Antibody Fv variants against a Pasteurellaceae aldehyde-activating protein

The surface this antibody Fv covers on the Pasteurellaceae aldehyde-activating protein consists of loops, neighbouring strands and a little helix, mixing leucines and a tryptophan with polar and charged residues. All structures and binding outcomes here are computed predictions, not measurements.

Target sequence: MKGKCLCGLVSISIPENKNVHACHCGNCVRWSGSPLFSLSYQQKLDISGEDFIQCYQSSEWAERAFCKKCGTHLYYHLLGTNNYELSAGLFCSENEFTLEQEIYIDSKPSFYYLGNNVPKLTEKEFLKTLGLI

Starting Fv: VH: QVQLQESGPGLVKPSQTLSLTCSFSGFSLSISDMAAGWIRQPSGKGLEWLAHIRYNDITYYNPSLKSRLTISKDTSKNQVSLKITSVTAADTAVYFCAHASKREVVYRYWGQGTLVTVSS VL: DIQMTQSTSSLSASVGDRVTITCRASQSTLIDVNWYQQKPGKAVKLLIYYNSNLESGVPSRFSGSGSGTDYTLTISSLQQEDFATYFCQQNFFTRWTFGQGTKLEIK

Folding the sequences together gives this model.
Amino acid sequence: MKGKCLCGLVSISIPENKNVHACHCGNCVRWSGSPLFSLSYQQKLDISGEDFIQCYQSSEWAERAFCKKCGTHLYYHLLGTNNYELSAGLFCSENEFTLEQEIYIDSKPSFYYLGNNVPKLTEKEFLKTLGLI
Amino acid sequence: QVQLQESGPGLVKPSQTLSLTCSFSGFSLSISDMAAGWIRQPSGKGLEWLAHIRYNDITYYNPSLKSRLTISKDTSKNQVSLKITSVTAADTAVYFCAHASKREVVYRYWGQGTLVTVSS
Amino acid sequence: DIQMTQSTSSLSASVGDRVTITCRASQSTLIDVNWYQQKPGKAVKLLIYYNSNLESGVPSRFSGSGSGTDYTLTISSLQQEDFATYFCQQNFFTRWTFGQGTKLEIK
Repeated sequence: MKGKCLCGLVSISIPENKNVHACHCGNCVRWSGSPLFSLSYQQKLDISGEDFIQCYQSSEWAERAFCKKCGTHLYYHLLGTNNYELSAGLFCSENEFTLEQEIYIDSKPSFYYLGNNVPKLTEKEFLKTLGLI
Repeated sequence: QVQLQESGPGLVKPSQTLSLTCSFSGFSLSISDMAAGWIRQPSGKGLEWLAHIRYNDITYYNPSLKSRLTISKDTSKNQVSLKITSVTAADTAVYFCAHASKREVVYRYWGQGTLVTVSS
Repeated sequence: DIQMTQSTSSLSASVGDRVTITCRASQSTLIDVNWYQQKPGKAVKLLIYYNSNLESGVPSRFSGSGSGTDYTLTISSLQQEDFATYFCQQNFFTRWTFGQGTKLEIK
């Protein structure tokens, strides 16, 4: 499946993936204006328009990428790995997405909630599933 | 494409500061994509990572050596430098620089290495 | 920090053999492993990056695989020019760590 930024200069191709995650952490909410809805991807990205990608290093080990022309948020990248969290909105024509889980539920702003009946992990619970603690 | 050349003093006395320079050449891999690391290899031993500097000048250091290391970049000269303070005989090694791309922090191109001996 | 262990320091094989070099990570996590070749008097050469991606110009007889804690470099048909030392490496959490190296000797 193929995702594009708003202006179309950047596109990303991945195998079909219908599983969406929601991150409520402060950085994701500040970056996205909402929870970050993402698709996990763990291989080398197939990108068109790489020259139009701008990165911001948001922590010692991660960076967030966007189109430098239109500002569309592309992905979160765990540096030194092939681990990406792609903005689900890049693939906005897909009708078959399923919300799989919510993470950083302990950091979620109080003004919204998602009605889906899915696992809701705190930061600590999520980091434990990754083997980071 | 990208060519790297290390230069260093060859011989350094104990307690002095070791200064190393890596010079880059190659088109289109210019200033905005310049990222590099330093790796050393004592005689007959394995590779030990020392330091890395990203395209955005964020630096990373081997924790066991961090207080003694400084990596820096001079984009006007296409150079990356490493300083190691208070050297001892344990710092005797072949020193390599290696290039990493902006996104892929993988050491794709390496220099031939330069031997540094720490001796009185 | 994640330690990378190459438990075999030296391995002997004949031209034409299938050779597997192993590397173990100290933690089962989101690491990706790179493989390098070092020959005496030559620059270190990247072979495989992010577990299984073949670097441009590297012969297709080289392949990488692995996940979790166990990673391998495979040479499907050993050639005389493959005599070298092979290092695995990871850089998760911005800590570049190398395995100890495996010296491949051709009999």

Numbering is sequential along each chain, and binder residues are labelled heavy or light. Each step makes replacements in the parent, the best design so far, and is compared with it.

Step 1 is F to T at light position 92, where the ring rests against target L78, T81 and L132. The variant is predicted to bind better and becomes the parent. Threonine keeps only target T81, but light T29 now packs against target L130 and light L30 against target L132. Removing bulk may let the neighbouring loop settle closer.

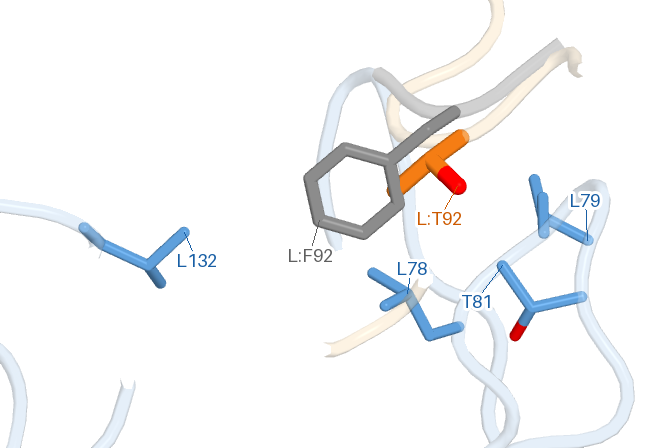
F to T at light 92 near target L78, T81 and L132, with the old side chain gray, the new one orange and the target blue. In every panel, a dashed line is a polar contact in that particular model; only those that persist from model to model count as bonds in the text.

Step 2 pairs N to A at light position 91, which touches target G80, with F to K at light position 93, which lies against target W61, L78 and L132. Computed binding falls sharply. Alanine makes little contact, while lysine keeps target W61 and gains a backbone hydrogen bond to L79 but loses L78 and L132. A charge probably suits this hydrophobic patch poorly.

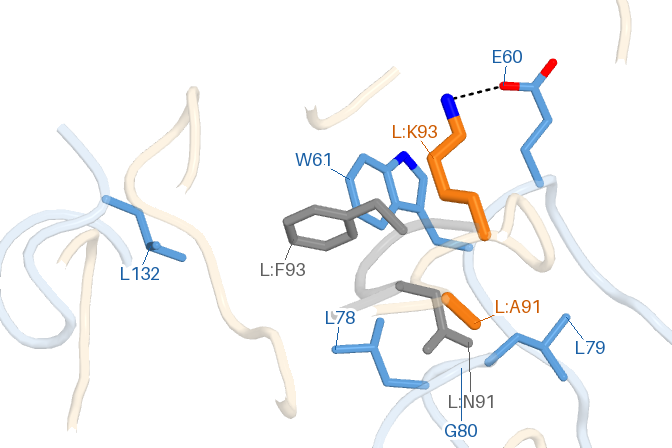
N to A at light 91 and F to K at light 93, near target W61, L78, G80 and L132.

Step 3 repeats N to A at light position 91 with R to K at heavy position 103, whose arginine forms a salt bridge with target E50 and a hydrogen bond with Y84. Computed binding goes up, and both replacements are kept. Lysine retains the salt bridge, and light T94 gains contact with target W61. Neither replacement can be credited alone, but the result points to light K93 as the likely problem in step 2.

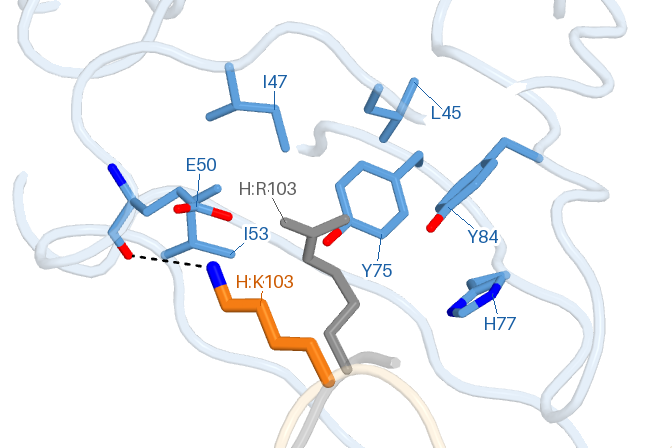
R to K at heavy 103, near target E50, Y75 and Y84.

Step 4 makes N to D at light position 53, which skims target K44 and N82, and A to Q at light position 91, which skims target L79 and G80. The pair is predicted to bind worse. Aspartate stays peripheral and glutamine hydrogen-bonds to the target G80 backbone, but heavy K103 loses its salt bridge. The longer side chain may shift the fit.

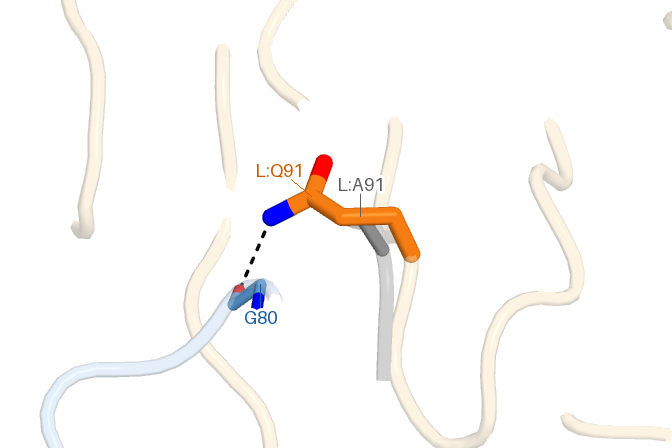
A to Q at light 91, beside target G80.

Step 5 is V to I at heavy position 105, only just in reach of target L79 and G80. Computed binding is essentially unchanged, so the parent stays. Isoleucine does settle against target L79, apparently to little benefit.

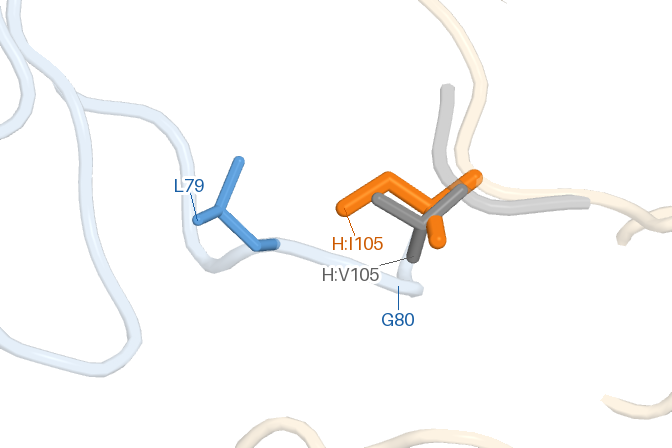
V to I at heavy 105, near target L79 and G80.

Step 6 combines R to K at heavy position 54 with L to T at light position 30. The arginine hydrogen-bonds to target Q57, lies against L79 and pairs with E63, while the leucine touches target L78 and L132. Predicted binding is far worse. The variant cannot be placed reliably on the target. Losing arginine's broad charged group, leucine's hydrophobic reach or both could be responsible.

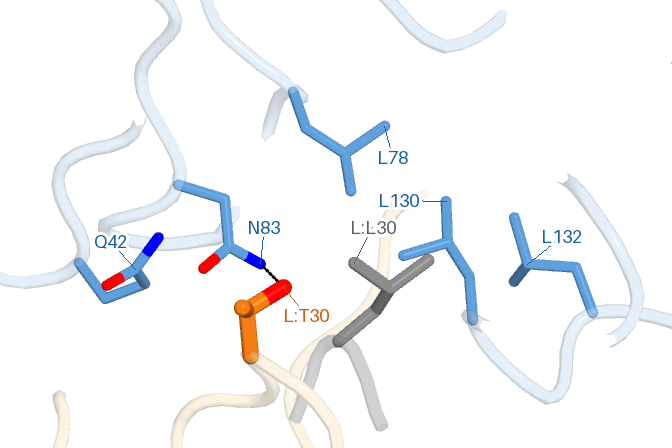
L to T at light 30, near target L78, L130 and L132.

Step 7 makes F to L at light position 93, on target W61, L78 and L132, and T to R at light position 94, on target W61 and L79. Computed binding drops steeply, and no dependable complex emerges. A smaller hydrophobic group beside a long charged one plausibly fits badly around the target tryptophan.

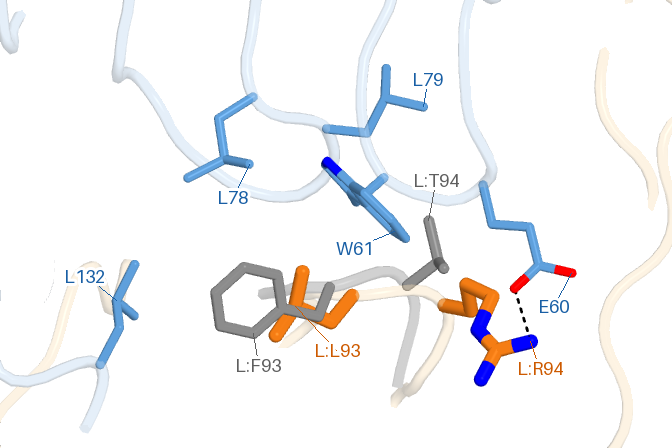
F to L at light 93 and T to R at light 94, near target W61, L78 and L79.

Step 8 makes A to G at heavy position 35 and S to K at heavy position 101, neither of which touches the target consistently. This variant is predicted to bind better, and both replacements carry forward. The new residues also lack lasting contacts, though heavy K103 trades its salt bridge with target E50 for packing against C55. The contacts do not explain the gain, which may come indirectly through loop shape.

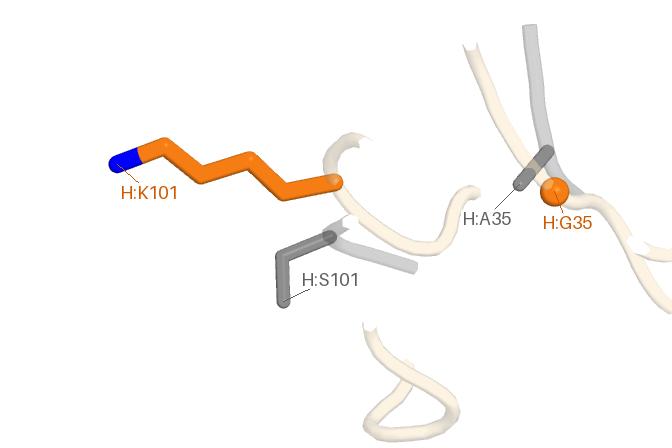
A to G at heavy 35 and S to K at heavy 101, with no target residue near enough to draw.

Step 9 joins Y to N at heavy position 60 with T to L at light position 94. The tyrosine hydrogen-bonds to target Q57 and the E60 backbone and leans on E60, while the threonine meets target W61 and L79. Computed binding goes down. Leucine keeps the threonine's partners, but asparagine merely grazes target E60, making the lost tyrosine the likelier cause.

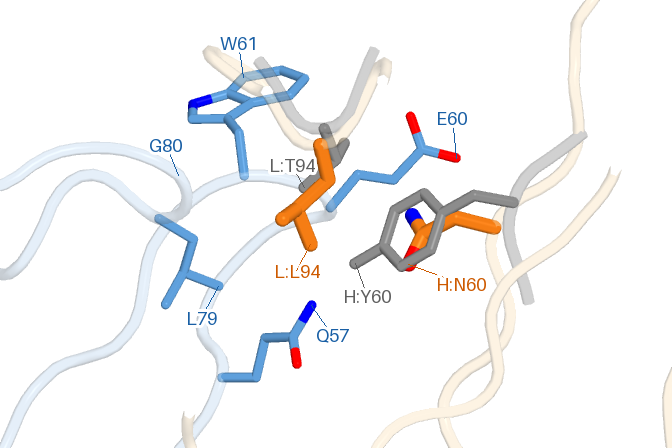
Y to N at heavy 60 and T to L at light 94, near target Q57, E60, W61 and L79.

Step 10 makes Y to P at light position 50, which covers target G80, T81 and N82, and F to I at light position 93, on the target W61 patch. The result is predicted to bind far worse, and its placement is uncertain. Both aromatic faces are gone, and proline may also distort its loop.

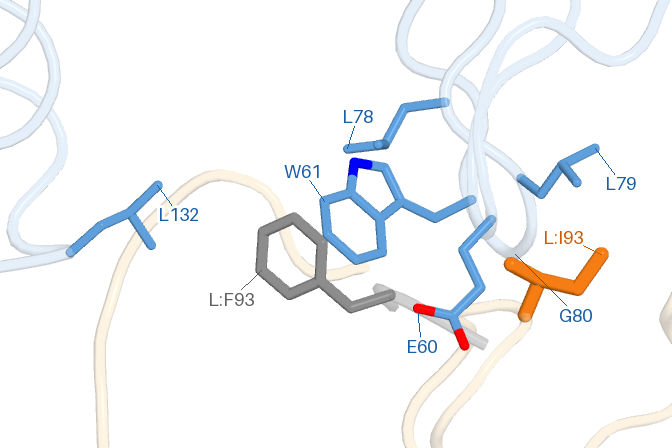
F to I at light 93, laid onto the parent's pose near target W61, L78 and L132.

Step 11 is D to T at light position 32, where aspartate touches target T81 and hydrogen-bonds to N83 and the N82 backbone. Predicted binding declines. Threonine bonds to target N82 but no longer to N83, and light Y50 loses target G80. Aspartate's carboxylate seems better matched to this polar loop.

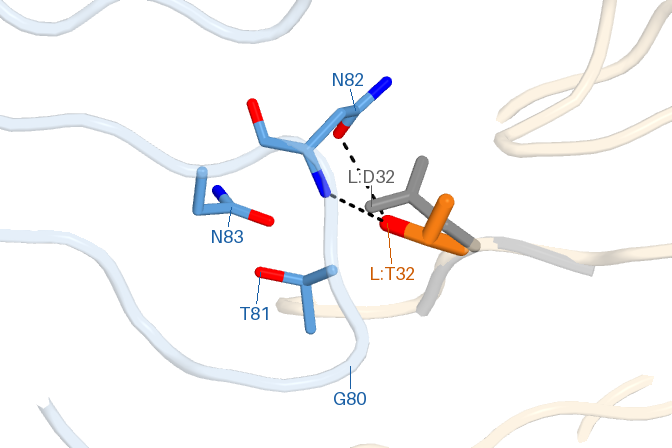
D to T at light 32, near target G80, T81, N82 and N83.

Step 12 pairs R to F at heavy position 54, the partner of target Q57, E63 and L79, with T to L at light position 29, which touches target L130 and hydrogen-bonds to its backbone. Computed binding goes far down, leaving no trustworthy arrangement to inspect. Neither new side chain can make polar bonds, a plausible reason for the loss.

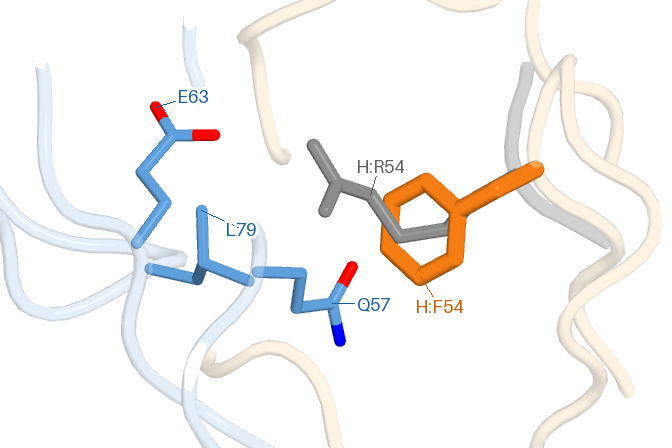
R to F at heavy 54, laid onto the parent's pose near target Q57, E63 and L79.

Step 13 makes Y to D at heavy position 60, on target Q57 and E60, and T to V at light position 94, on target W61 and L79. The variant is predicted to bind much worse. Its contacts are unresolved, but aspartate removes the ring and may repel target E60.

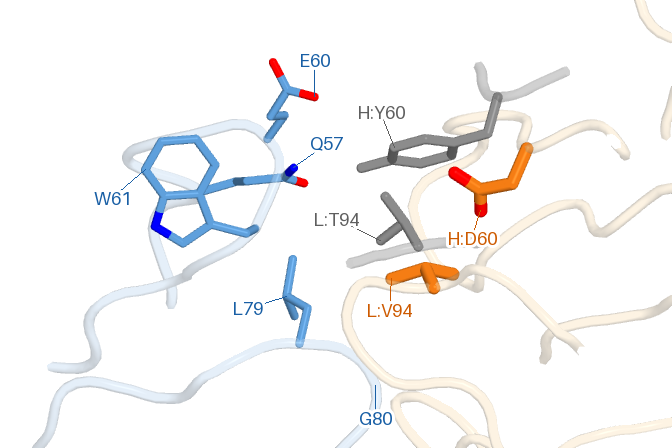
Y to D at heavy 60 and T to V at light 94, near target Q57, E60 and W61.

Step 14 combines T to S at light position 29, on target L130, with F to L at light position 93, on target W61, L78 and L132. Computed binding goes down. Serine keeps the backbone hydrogen bond without the packing, and leucine reaches only target W61. Thinner hydrophobic coverage at either site could account for it.

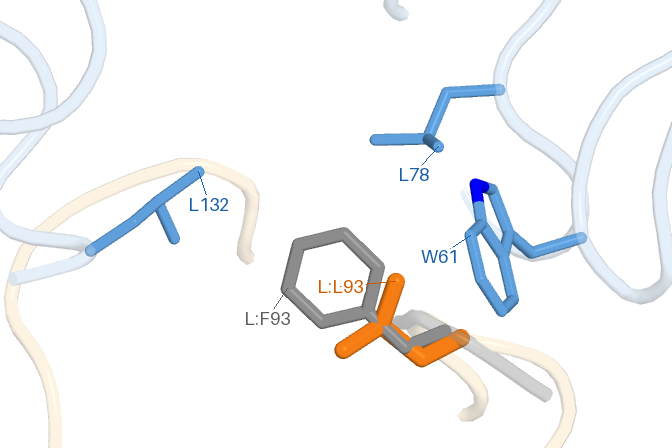
F to L at light 93, near target W61, L78 and L132.

Step 15 is Y to N at light position 50, whose ring spans target G80, T81 and N82. Predicted binding is far worse. Asparagine touches and hydrogen-bonds to target N82 alone, which suggests that a polar bond cannot replace broad contact along this loop.

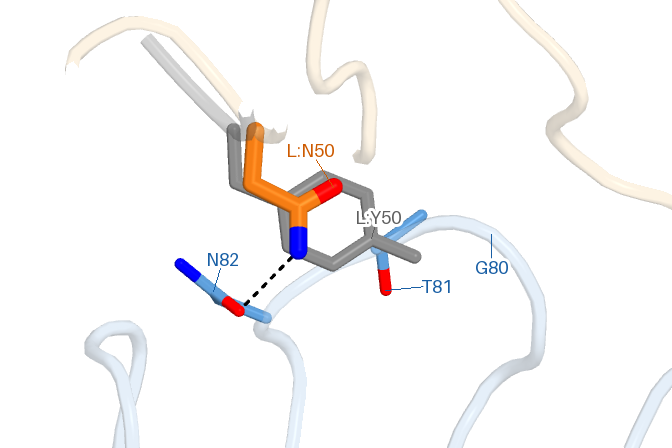
Y to N at light 50, near target G80, T81 and N82.

Step 16 makes K to M at heavy position 103, against target C55, and Y to H at light position 50, over target G80 to N82. Computed binding falls a long way. Methionine touches target I53 and C55, histidine keeps the tyrosine's partners, and light T94 loses target W61. These modest changes do not readily explain so large a drop.

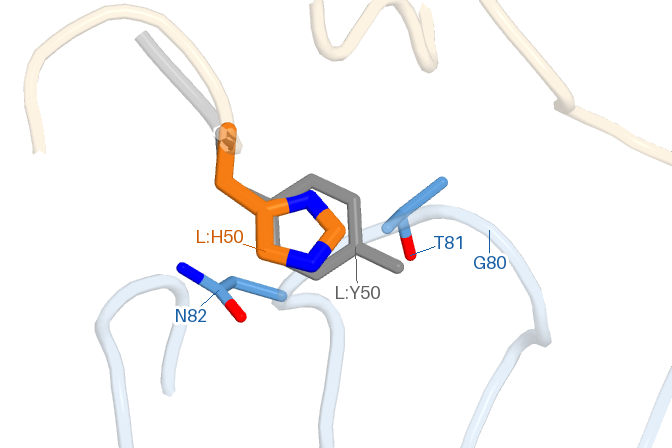
Y to H at light 50, near target G80, T81 and N82.

The best design is the parent from step 8, predicted to bind far better than the start, with a confidently modelled interface. It carries light A91 and T92 and heavy G35, K101 and K103.

Final Fv: VH: QVQLQESGPGLVKPSQTLSLTCSFSGFSLSISDMGAGWIRQPSGKGLEWLAHIRYNDITYYNPSLKSRLTISKDTSKNQVSLKITSVTAADTAVYFCAHAKKKEVVYRYWGQGTLVTVSS VL: DIQMTQSTSSLSASVGDRVTITCRASQSTLIDVNWYQQKPGKAVKLLIYYNSNLESGVPSRFSGSGSGTDYTLTISSLQQEDFATYFCQQATFTRWTFGQGTKLEIK

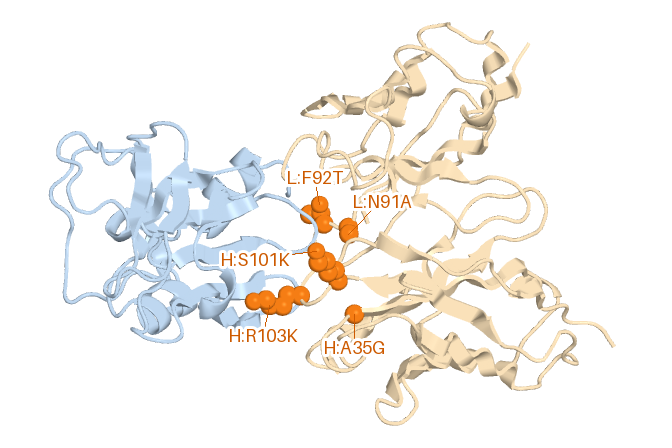
The final complex, with the target pale blue, the binder pale orange and side chains that differ from the start as orange spheres.

The predictions favor large aromatic side chains on the target's loops: light Y50 across target G80 to N82, light F93 on target W61, L78 and L132, and heavy Y60 at target Q57 and E60. They also favor matched polar groups, with heavy R54 facing target Q57 and E63 and light D32 facing target N82 and N83. Light T29, L30 and T94 complete the packing against the target's leucines. Of these positions, only light 50 and 32 are tested alone, so the other preferences are less certain.

Smaller residues are favored at light 92 and perhaps light 91, while extra bulk at heavy 105 brings no predicted gain. The predictions argue against shrinking the rings at light 50, light 93 and heavy 60, placing positive charge at light 93 or 94, or putting an acid at heavy 60 beside target E60.